# Designing a minibinder against an ABM domain

A phenylalanine sits on a strand near the end of the target chain, offering a binder both a backbone to pair with and an aromatic ring to cover. It belongs to an ABM domain-containing protein from Sistotremastrum, and the sequence shown may be just one domain of that protein.

Target sequence: MSASPKKIGGRFTLVAKIIAKAGKEQDVAKYLNAVRLSAISDKEPNCYTYRVNQFQNTFVIFEEYENPEALKFHSQQPDFQAWSKQIPNLVEGTPEVHFFKEQTSKL

Starting binder, 76 residues: LNLEALKKLPPDEWAALVPAMVDLMIEVMDGKLPPSAVGGGDDDDPNYFIFNFDKLSPEAFRRLMRKAEEYYRAQQ

The two are predicted to dock like this:
Amino acid sequence: MSASPKKIGGRFTLVAKIIAKAGKEQDVAKYLNAVRLSAISDKEPNCYTYRVNQFQNTFVIFEEYENPEALKFHSQQPDFQAWSKQIPNLVEGTPEVHFFKEQTSKL
Amino acid sequence: LNLEALKKLPPDEWAALVPAMVDLMIEVMDGKLPPSAVGGGDDDDPNYFIFNFDKLSPEAFRRLMRKAEEYYRAQQ
């Protein structure tokens, strides 16, 4: 009670920025497409959006989830795990992730 | 955190580290950690935060490594 929970109630979005190492752009695209196909499938009913955008070595992924549990479930999928193992080989630095609380139309 | 050392982690340790990072992101969404502990945002405004691995507070880093150890052991 003393700690006010700053919960994201309901739908939220995140934006991930990933920089591929020089010459690894197509490998990054391949792994991220497998993650995207899983995310938009019936396997992940609470992932509402998974869009991968690419310019040269820069990838920006826009994701939308019903709740944090959906993000956890997404992270447990085999294609996500396979991608995770490749990050040190394919990605410069570490991914940067921005989280946005979904605003509702309930006014 | 030393980004050069991070780049040298073997793939199986990365496989444990990434789900631990996701758990830490979720703890921020659940109000268990402030945005400032994991990279940025306004501790008084839950509508936005940044997760940036190289900006974790010492407490957030310790939580991350504990979670990563749990995942690593579960993968064995």

Every structure here is a prediction, and every verdict on binding is computed from those structures rather than measured.

That phenylalanine is the target's F99. The binder lays a short strand, Y48 to F51, alongside the target's V97 to F100, while its second helix runs across the target's helical surface from P68 to P88. A script chooses the mutations, always in the binder. Each design is compared with the baseline, meaning the best design so far.

## The paired strand and the middle of helix 2

The first design combines V22I and F49Q. The binder's V22 rests against L71 and S75 of the target, while F49 forms a backbone hydrogen bond with F99 and leans its ring on that residue. Predicted affinity falls. I22 keeps the valine's partners and Q49 keeps the backbone bond, but the side-chain contact with F99 disappears, as does the binder's F53 contact with the target's T94. A polar amide is probably a poor cover for an aromatic ring, though the extra bulk at position 22 could also matter.

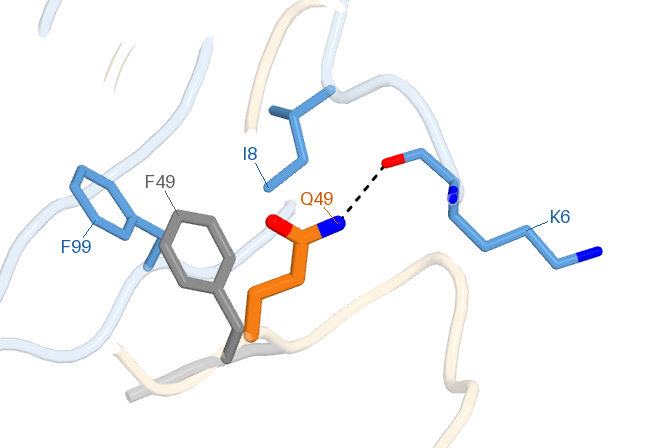
F49Q near the target's K6, I8 and F99, with the old side chain in gray, the new one in orange and target residues in blue. In every panel, a dashed line is a polar contact in that particular model; the discussion ignores those that don't recur across predictions.

Next come F49M and F51H, replacing the phenylalanines whose backbones pair with the target's F99 and V97. This design is predicted to bind more weakly. Both backbone bonds survive, M49 touches the target's I8 and F99, and H51 also reaches F99, while the binder's F53 again leaves T94. Merely touching F99 seems insufficient. The two phenylalanines may supply a shape or internal support that their replacements lack, but their separate roles are unresolved.

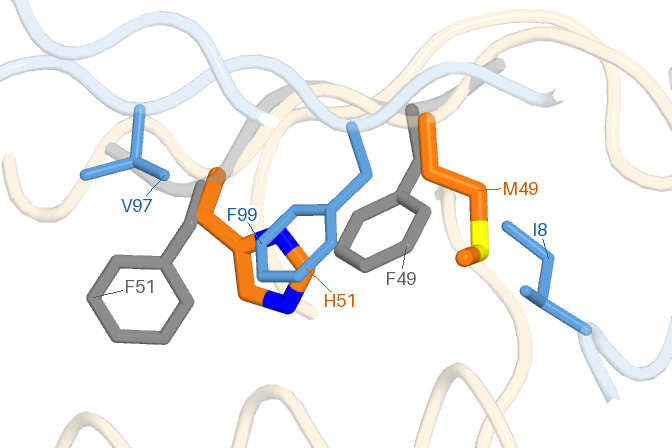
F49M and F51H beside the target's I8, V97 and F99.

## The rim near P88 and K72

L9M changes a binder loop residue that only grazes the target's P88. Predicted affinity is unchanged. M9 makes no lasting contact with the target, so exchanging these similar hydrophobic side chains probably leaves little at stake. The starting design remains the baseline.

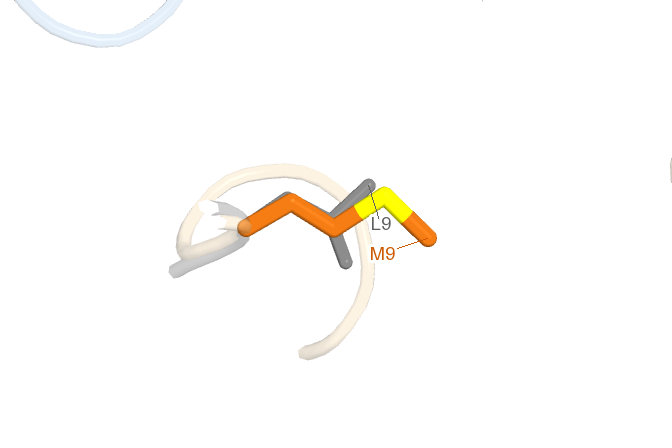
L9M, with no target residue near enough to be drawn.

Y71P puts a proline in the binder's third helix, replacing a tyrosine that hydrogen-bonds to the target's K72. The design is predicted to bind about as well as the baseline. P71 loses that bond and finds no other partner, suggesting that it contributes little. Proline usually disrupts helices, so this result is no assurance that the fold would stay as stable.

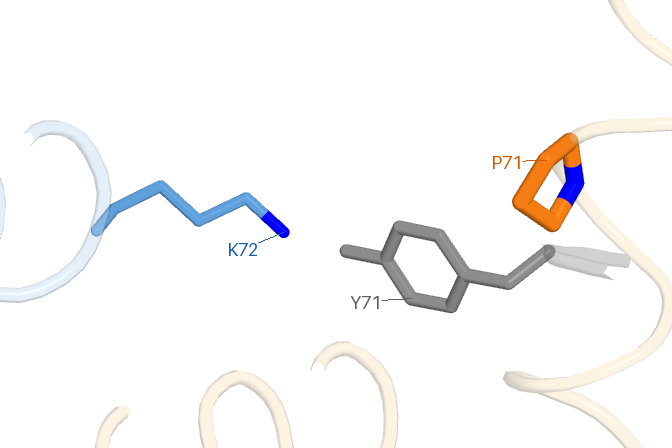
Y71P and the target's K72.

## Helices 1 and 2 of the binder

V22L with F49Y revisits the valine against the target's L71 and S75 and the phenylalanine against F99. The modelled interface deteriorates. L22 touches L71 but no longer S75, and Y49 keeps its backbone bond without the side-chain contact to F99. The binder's M21 gains the target's V97, while its I26 loses K72. Perhaps the larger residues shift the fit, but every substitution at 22 or 49 has come with a partner, so neither position can take the blame alone.

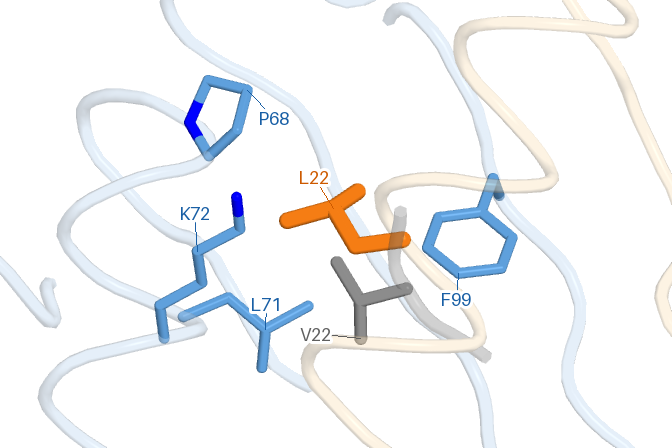
V22L among the target's P68, L71, K72 and F99, with the old binder superimposed on the new pose.

K7R alters a lysine in the binder's first helix that brushes the target's P88 and G93. Predicted affinity holds steady. R7 only skims G93, and new contacts elsewhere, including the binder's F49 with the target's I8, bring no net gain. One long, positive side chain appears to serve as well as the other here.

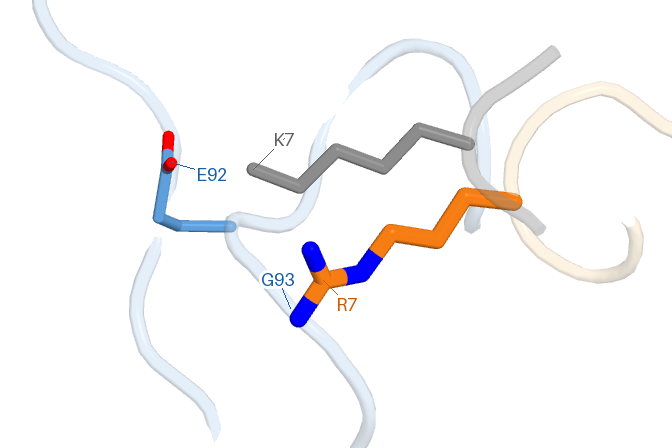
K7R near the target's E92 and G93.

The pair K7L and V28Y replaces that same lightly engaged lysine and a helix 2 valine with no regular target partner. Predicted affinity is lower. L7 settles against the target's G93 and T94, Y28 reaches F99, and the binder's D30 forms a salt bridge with the target's own K7. However, the binder's V22, I26 and F53 lose the target's L71, P68 and T94, respectively. The bulky tyrosine may pry helix 2 from its seat, although the leucine's part cannot be separated out. New contacts can come at the cost of existing ones.

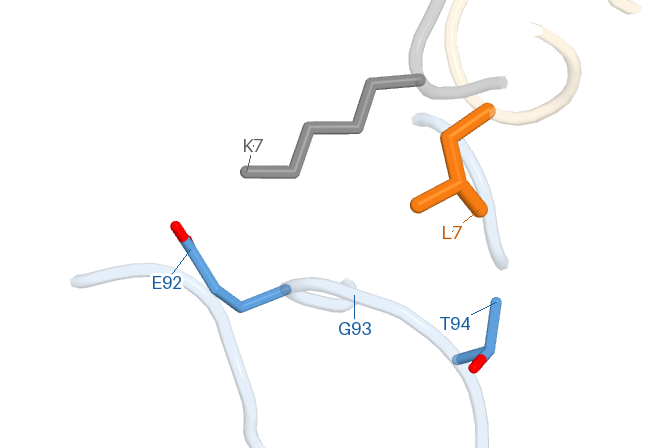
K7L beside the target's E92, G93 and T94.

I26V trims a binder side chain that touches the target's P68 and K72. The modelled interface is about as good as before. V26 keeps P68 and gives up K72, and the binder's Y71 loses its bond to K72 as well. Meanwhile, the binder's K7 and W14 gain hydrogen bonds to the target backbone at V91 and S84. These shifts may offset each other, or a smaller branched hydrophobe may simply be enough.

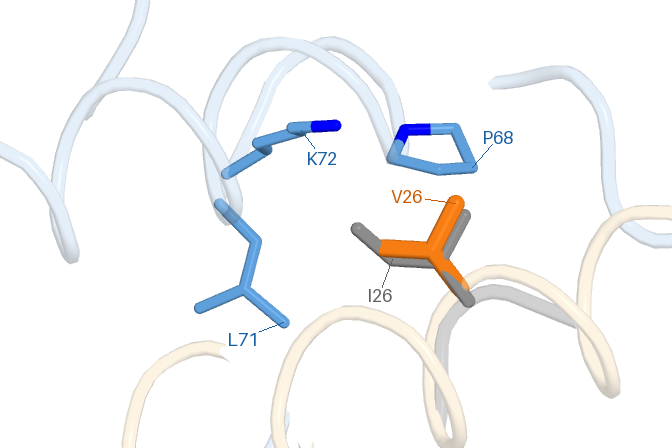
I26V with the target's P68, L71 and K72.

L6I swaps isomers at a helix 1 position with no consistent target contact. Predicted affinity stays level. I6 is equally detached, which probably explains the result, and the added contacts of the binder's K7 with the target's G93 and of I50 with E96 make no evident difference.

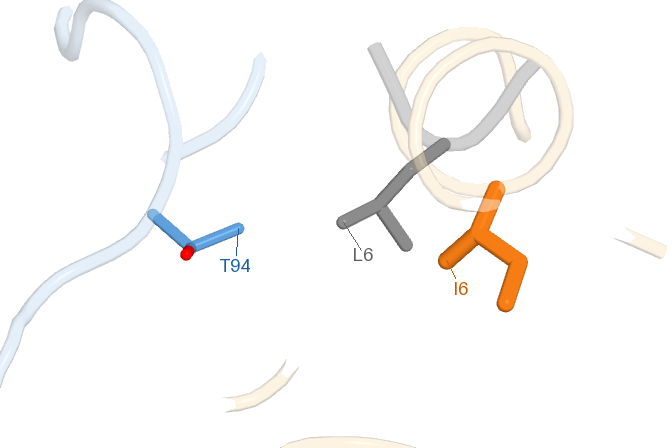
L6I and the target's T94.

## The acidic loop and the strand along H98

D44Q removes a charge from the binder's acidic loop, at an aspartate that has no stable partner on the target. The design is predicted to bind neither better nor worse. Q44 makes a hydrogen bond through its backbone to the target's K6, but an exposed bond in a flexible loop competes with water and may be worth little.

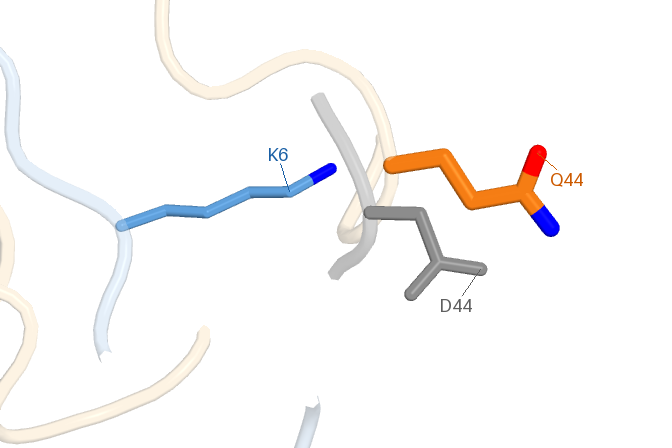
D44Q next to the target's K6.

W14V and Y48F arrive together. The binder's W14 lies against the target's I87 and P88, while Y48 hydrogen-bonds to H98 and touches both H98 and F100. Predicted affinity shows no real change. V14 retains only P88 and F48 only F100, while the binder's A15 and V18 take up contacts with P88 and I87. Neighbours may be filling in for the tryptophan. Neither its bulk nor the tyrosine's hydroxyl looks essential, though opposing effects could be hidden in the pair.

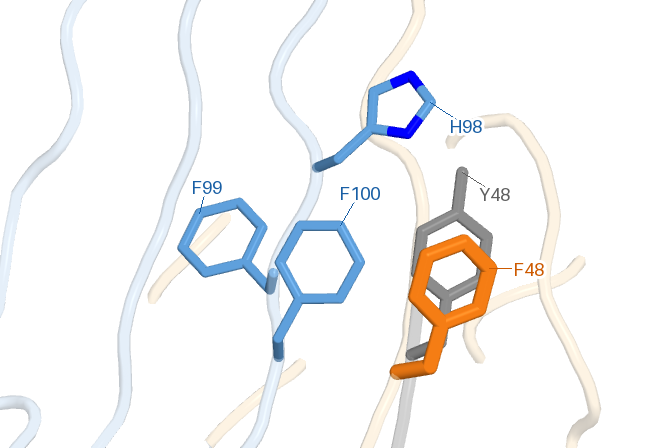
Y48F alongside the target's H98, F99 and F100.

D43E lengthens another aspartate in the acidic loop, also without a persistent target contact. Predicted affinity is much the same. E43 keeps the charge and stays unengaged, as one might expect of a conservative change facing solvent. The binder's K7 gains hydrogen bonds to the target backbone at V91 and G93, with no net benefit.

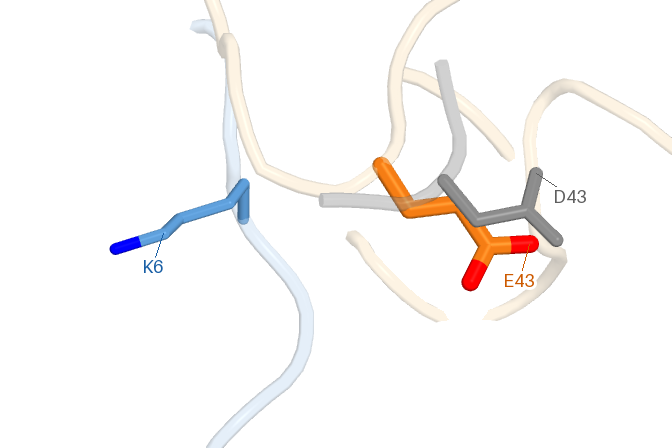
D43E near the target's K6.

E27D and I50V each shorten a binder side chain by one carbon. E27, in helix 2, has no regular contact with the target, and I50, in the strand, sits against H98. Predicted affinity rises, and both mutations enter the baseline. D27 remains unengaged, while V50 touches the target's E96 as well as H98, and the binder's M25 loses contact with F99. Valine suits strands and may let the two chains sit together more neatly, but the gain belongs to the pair, since neither mutation is tested alone.

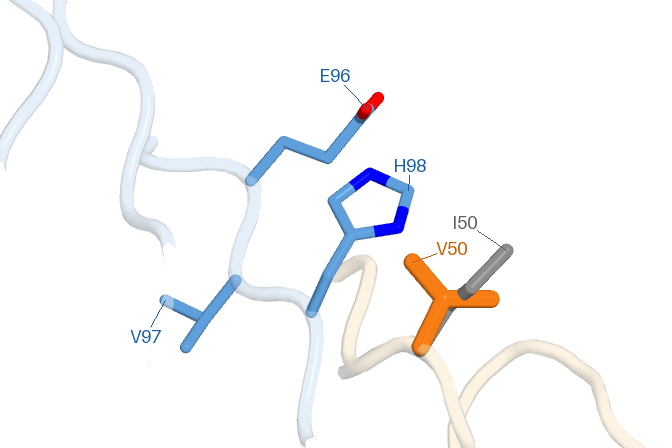
I50V opposite the target's E96, V97 and H98.

## The patch from I87 to T94

W14F replaces the binder's tryptophan, which in the new baseline touches only the target's P88. This design is predicted to bind more tightly, and F14 is carried forward. The smaller ring contacts both I87 and P88. Nearby, the binder's L3 meets the target's T94, and its K7 touches P88 and hydrogen-bonds to the V91 backbone, although M25 loses V97 and F53 loses T94. Phenylalanine may fit this hydrophobic patch better than tryptophan while covering more of it than valine, which reached only P88 in its earlier paired design.

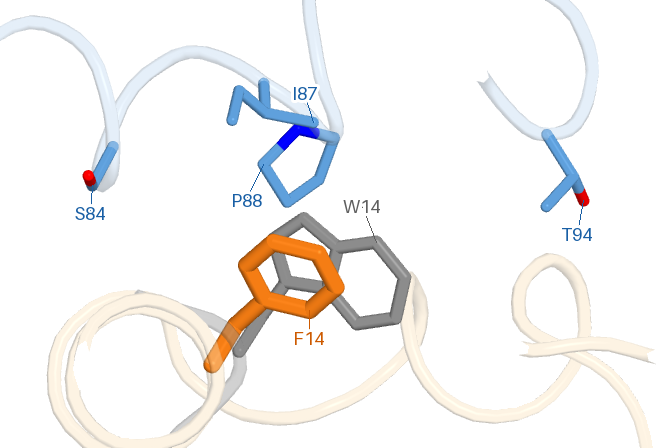
W14F with the target's S84, I87, P88 and T94.

L3A cuts back the binder leucine that now rests on the target's T94. Predicted affinity neither rises nor falls. A3 still reaches T94, so a large side chain seems unnecessary there. Other contacts reshuffle, with the binder's K7 gaining G93 and T94 but also nearing the like-charged K21 of the target. The baseline keeps L3.

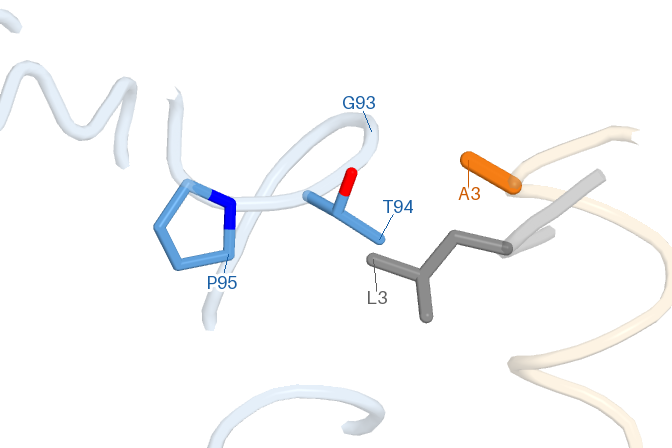
L3A beside the target's G93, T94 and P95.

## The target's helical face

P19Q replaces a proline in the binder's helix 2 that makes no sustained contact with the target. The modelled interface improves, and Q19 joins the baseline. The glutamine lies against the target's S75 and hydrogen-bonds to S75 and Q81. Farther away, the binder's G31 gains a backbone bond with the target's K6. An amide can both donate and accept hydrogen bonds, which suits this polar patch, and removing a proline may also steady the helix. Either effect could account for the gain.

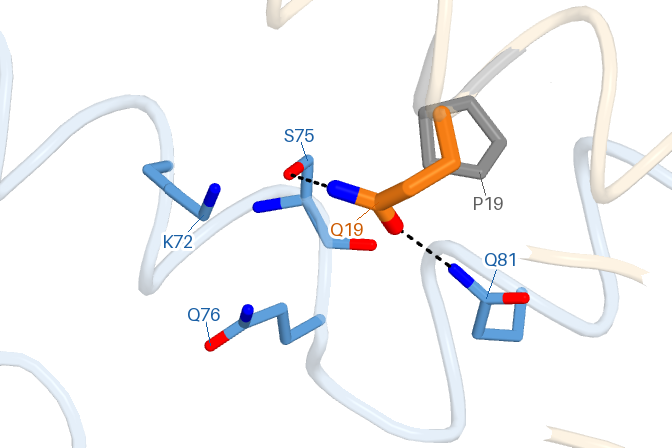
P19Q facing the target's K72, S75, Q76 and Q81.

M29L changes a binder methionine nestled among the target's I8, F12, P68 and F99, with a backbone hydrogen bond to I8. The design is predicted to bind comparably, and the baseline keeps M29. L29 holds on to F12, P68 and F99 but loses I8, and the bond from the binder's G31 to the target's K6 goes too. Filling the hydrophobic pocket probably matters more than these ties to the target's N-terminal loop.

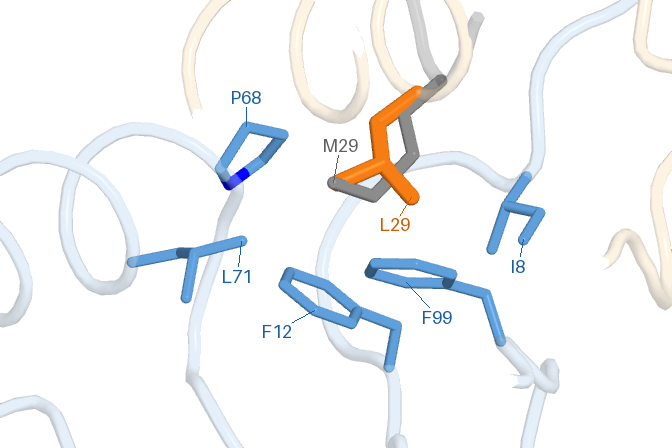
M29L among the target's I8, F12, P68, L71 and F99.

## The loop from V91 to G93

K7Y replaces the binder lysine that now touches the target's P88 and hydrogen-bonds to the backbone of V91 and G93. Predicted affinity remains about where it was, so the lysine stays. Y7 contacts I87 and P88 and keeps a bond to G93, while the binder's E4 also engages G93. The V91 bond is lost, along with the binder's G31 bond to K6 and its K55 salt bridge with E96. Lysine, arginine and tyrosine all offer length and a polar tip, which may be why they are interchangeable in these predictions.

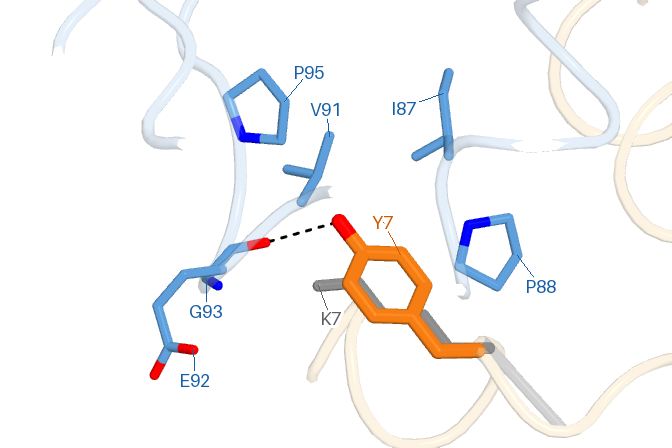
K7Y near the target's I87, P88, V91, E92, G93 and P95.

## The whole interface

The best design overall carries W14F, P19Q, E27D and I50V, and it is predicted to bind far more tightly than the starting design, with a confidently modelled interface.

Final binder: LNLEALKKLPPDEFAALVQAMVDLMIDVMDGKLPPSAVGGGDDDDPNYFVFNFDKLSPEAFRRLMRKAEEYYRAQQ

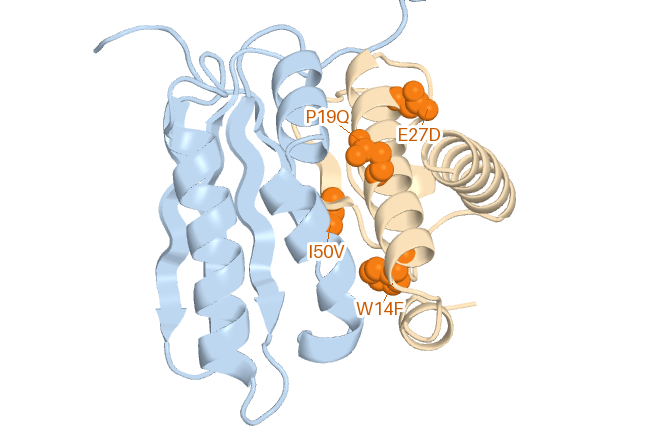
The final complex, with the target in pale blue, the binder in pale orange and the side chains that differ from the start as orange spheres.

The predictions favor a binder that pairs its backbone with the target's V97, F99 and K101 through binder positions 51, 49 and 47. On the side chains of that strand, they favor phenylalanine at 49 and 51, an aromatic at 48 against the target's F100, and valine at 50 against E96 and H98, the last supported only together with D27.

Along helix 2, the favored pattern matches the target patch by patch. Phenylalanine at 14 covers the target's I87 and P88, and glutamine at 19 bonds with S75 and Q81. Valine at 22 sits on L71 and S75, isoleucine or valine at 26 meets P68, and methionine or leucine at 29 fills the pocket by F12 and F99. The binder's D12 and D23 complement the target's K85 and K72, though neither is tested.

The predictions are largely indifferent to the substitutions tried at binder positions 3, 6, 9, 43, 44 and 71, and they accept several long, polar-tipped residues at 7. They disfavor replacing F49 together with F51 or with a larger residue at 22, and combining leucine at 7 with tyrosine at 28. Above all, they favor side chains that fit their patch without displacing the strand or the helix from the target.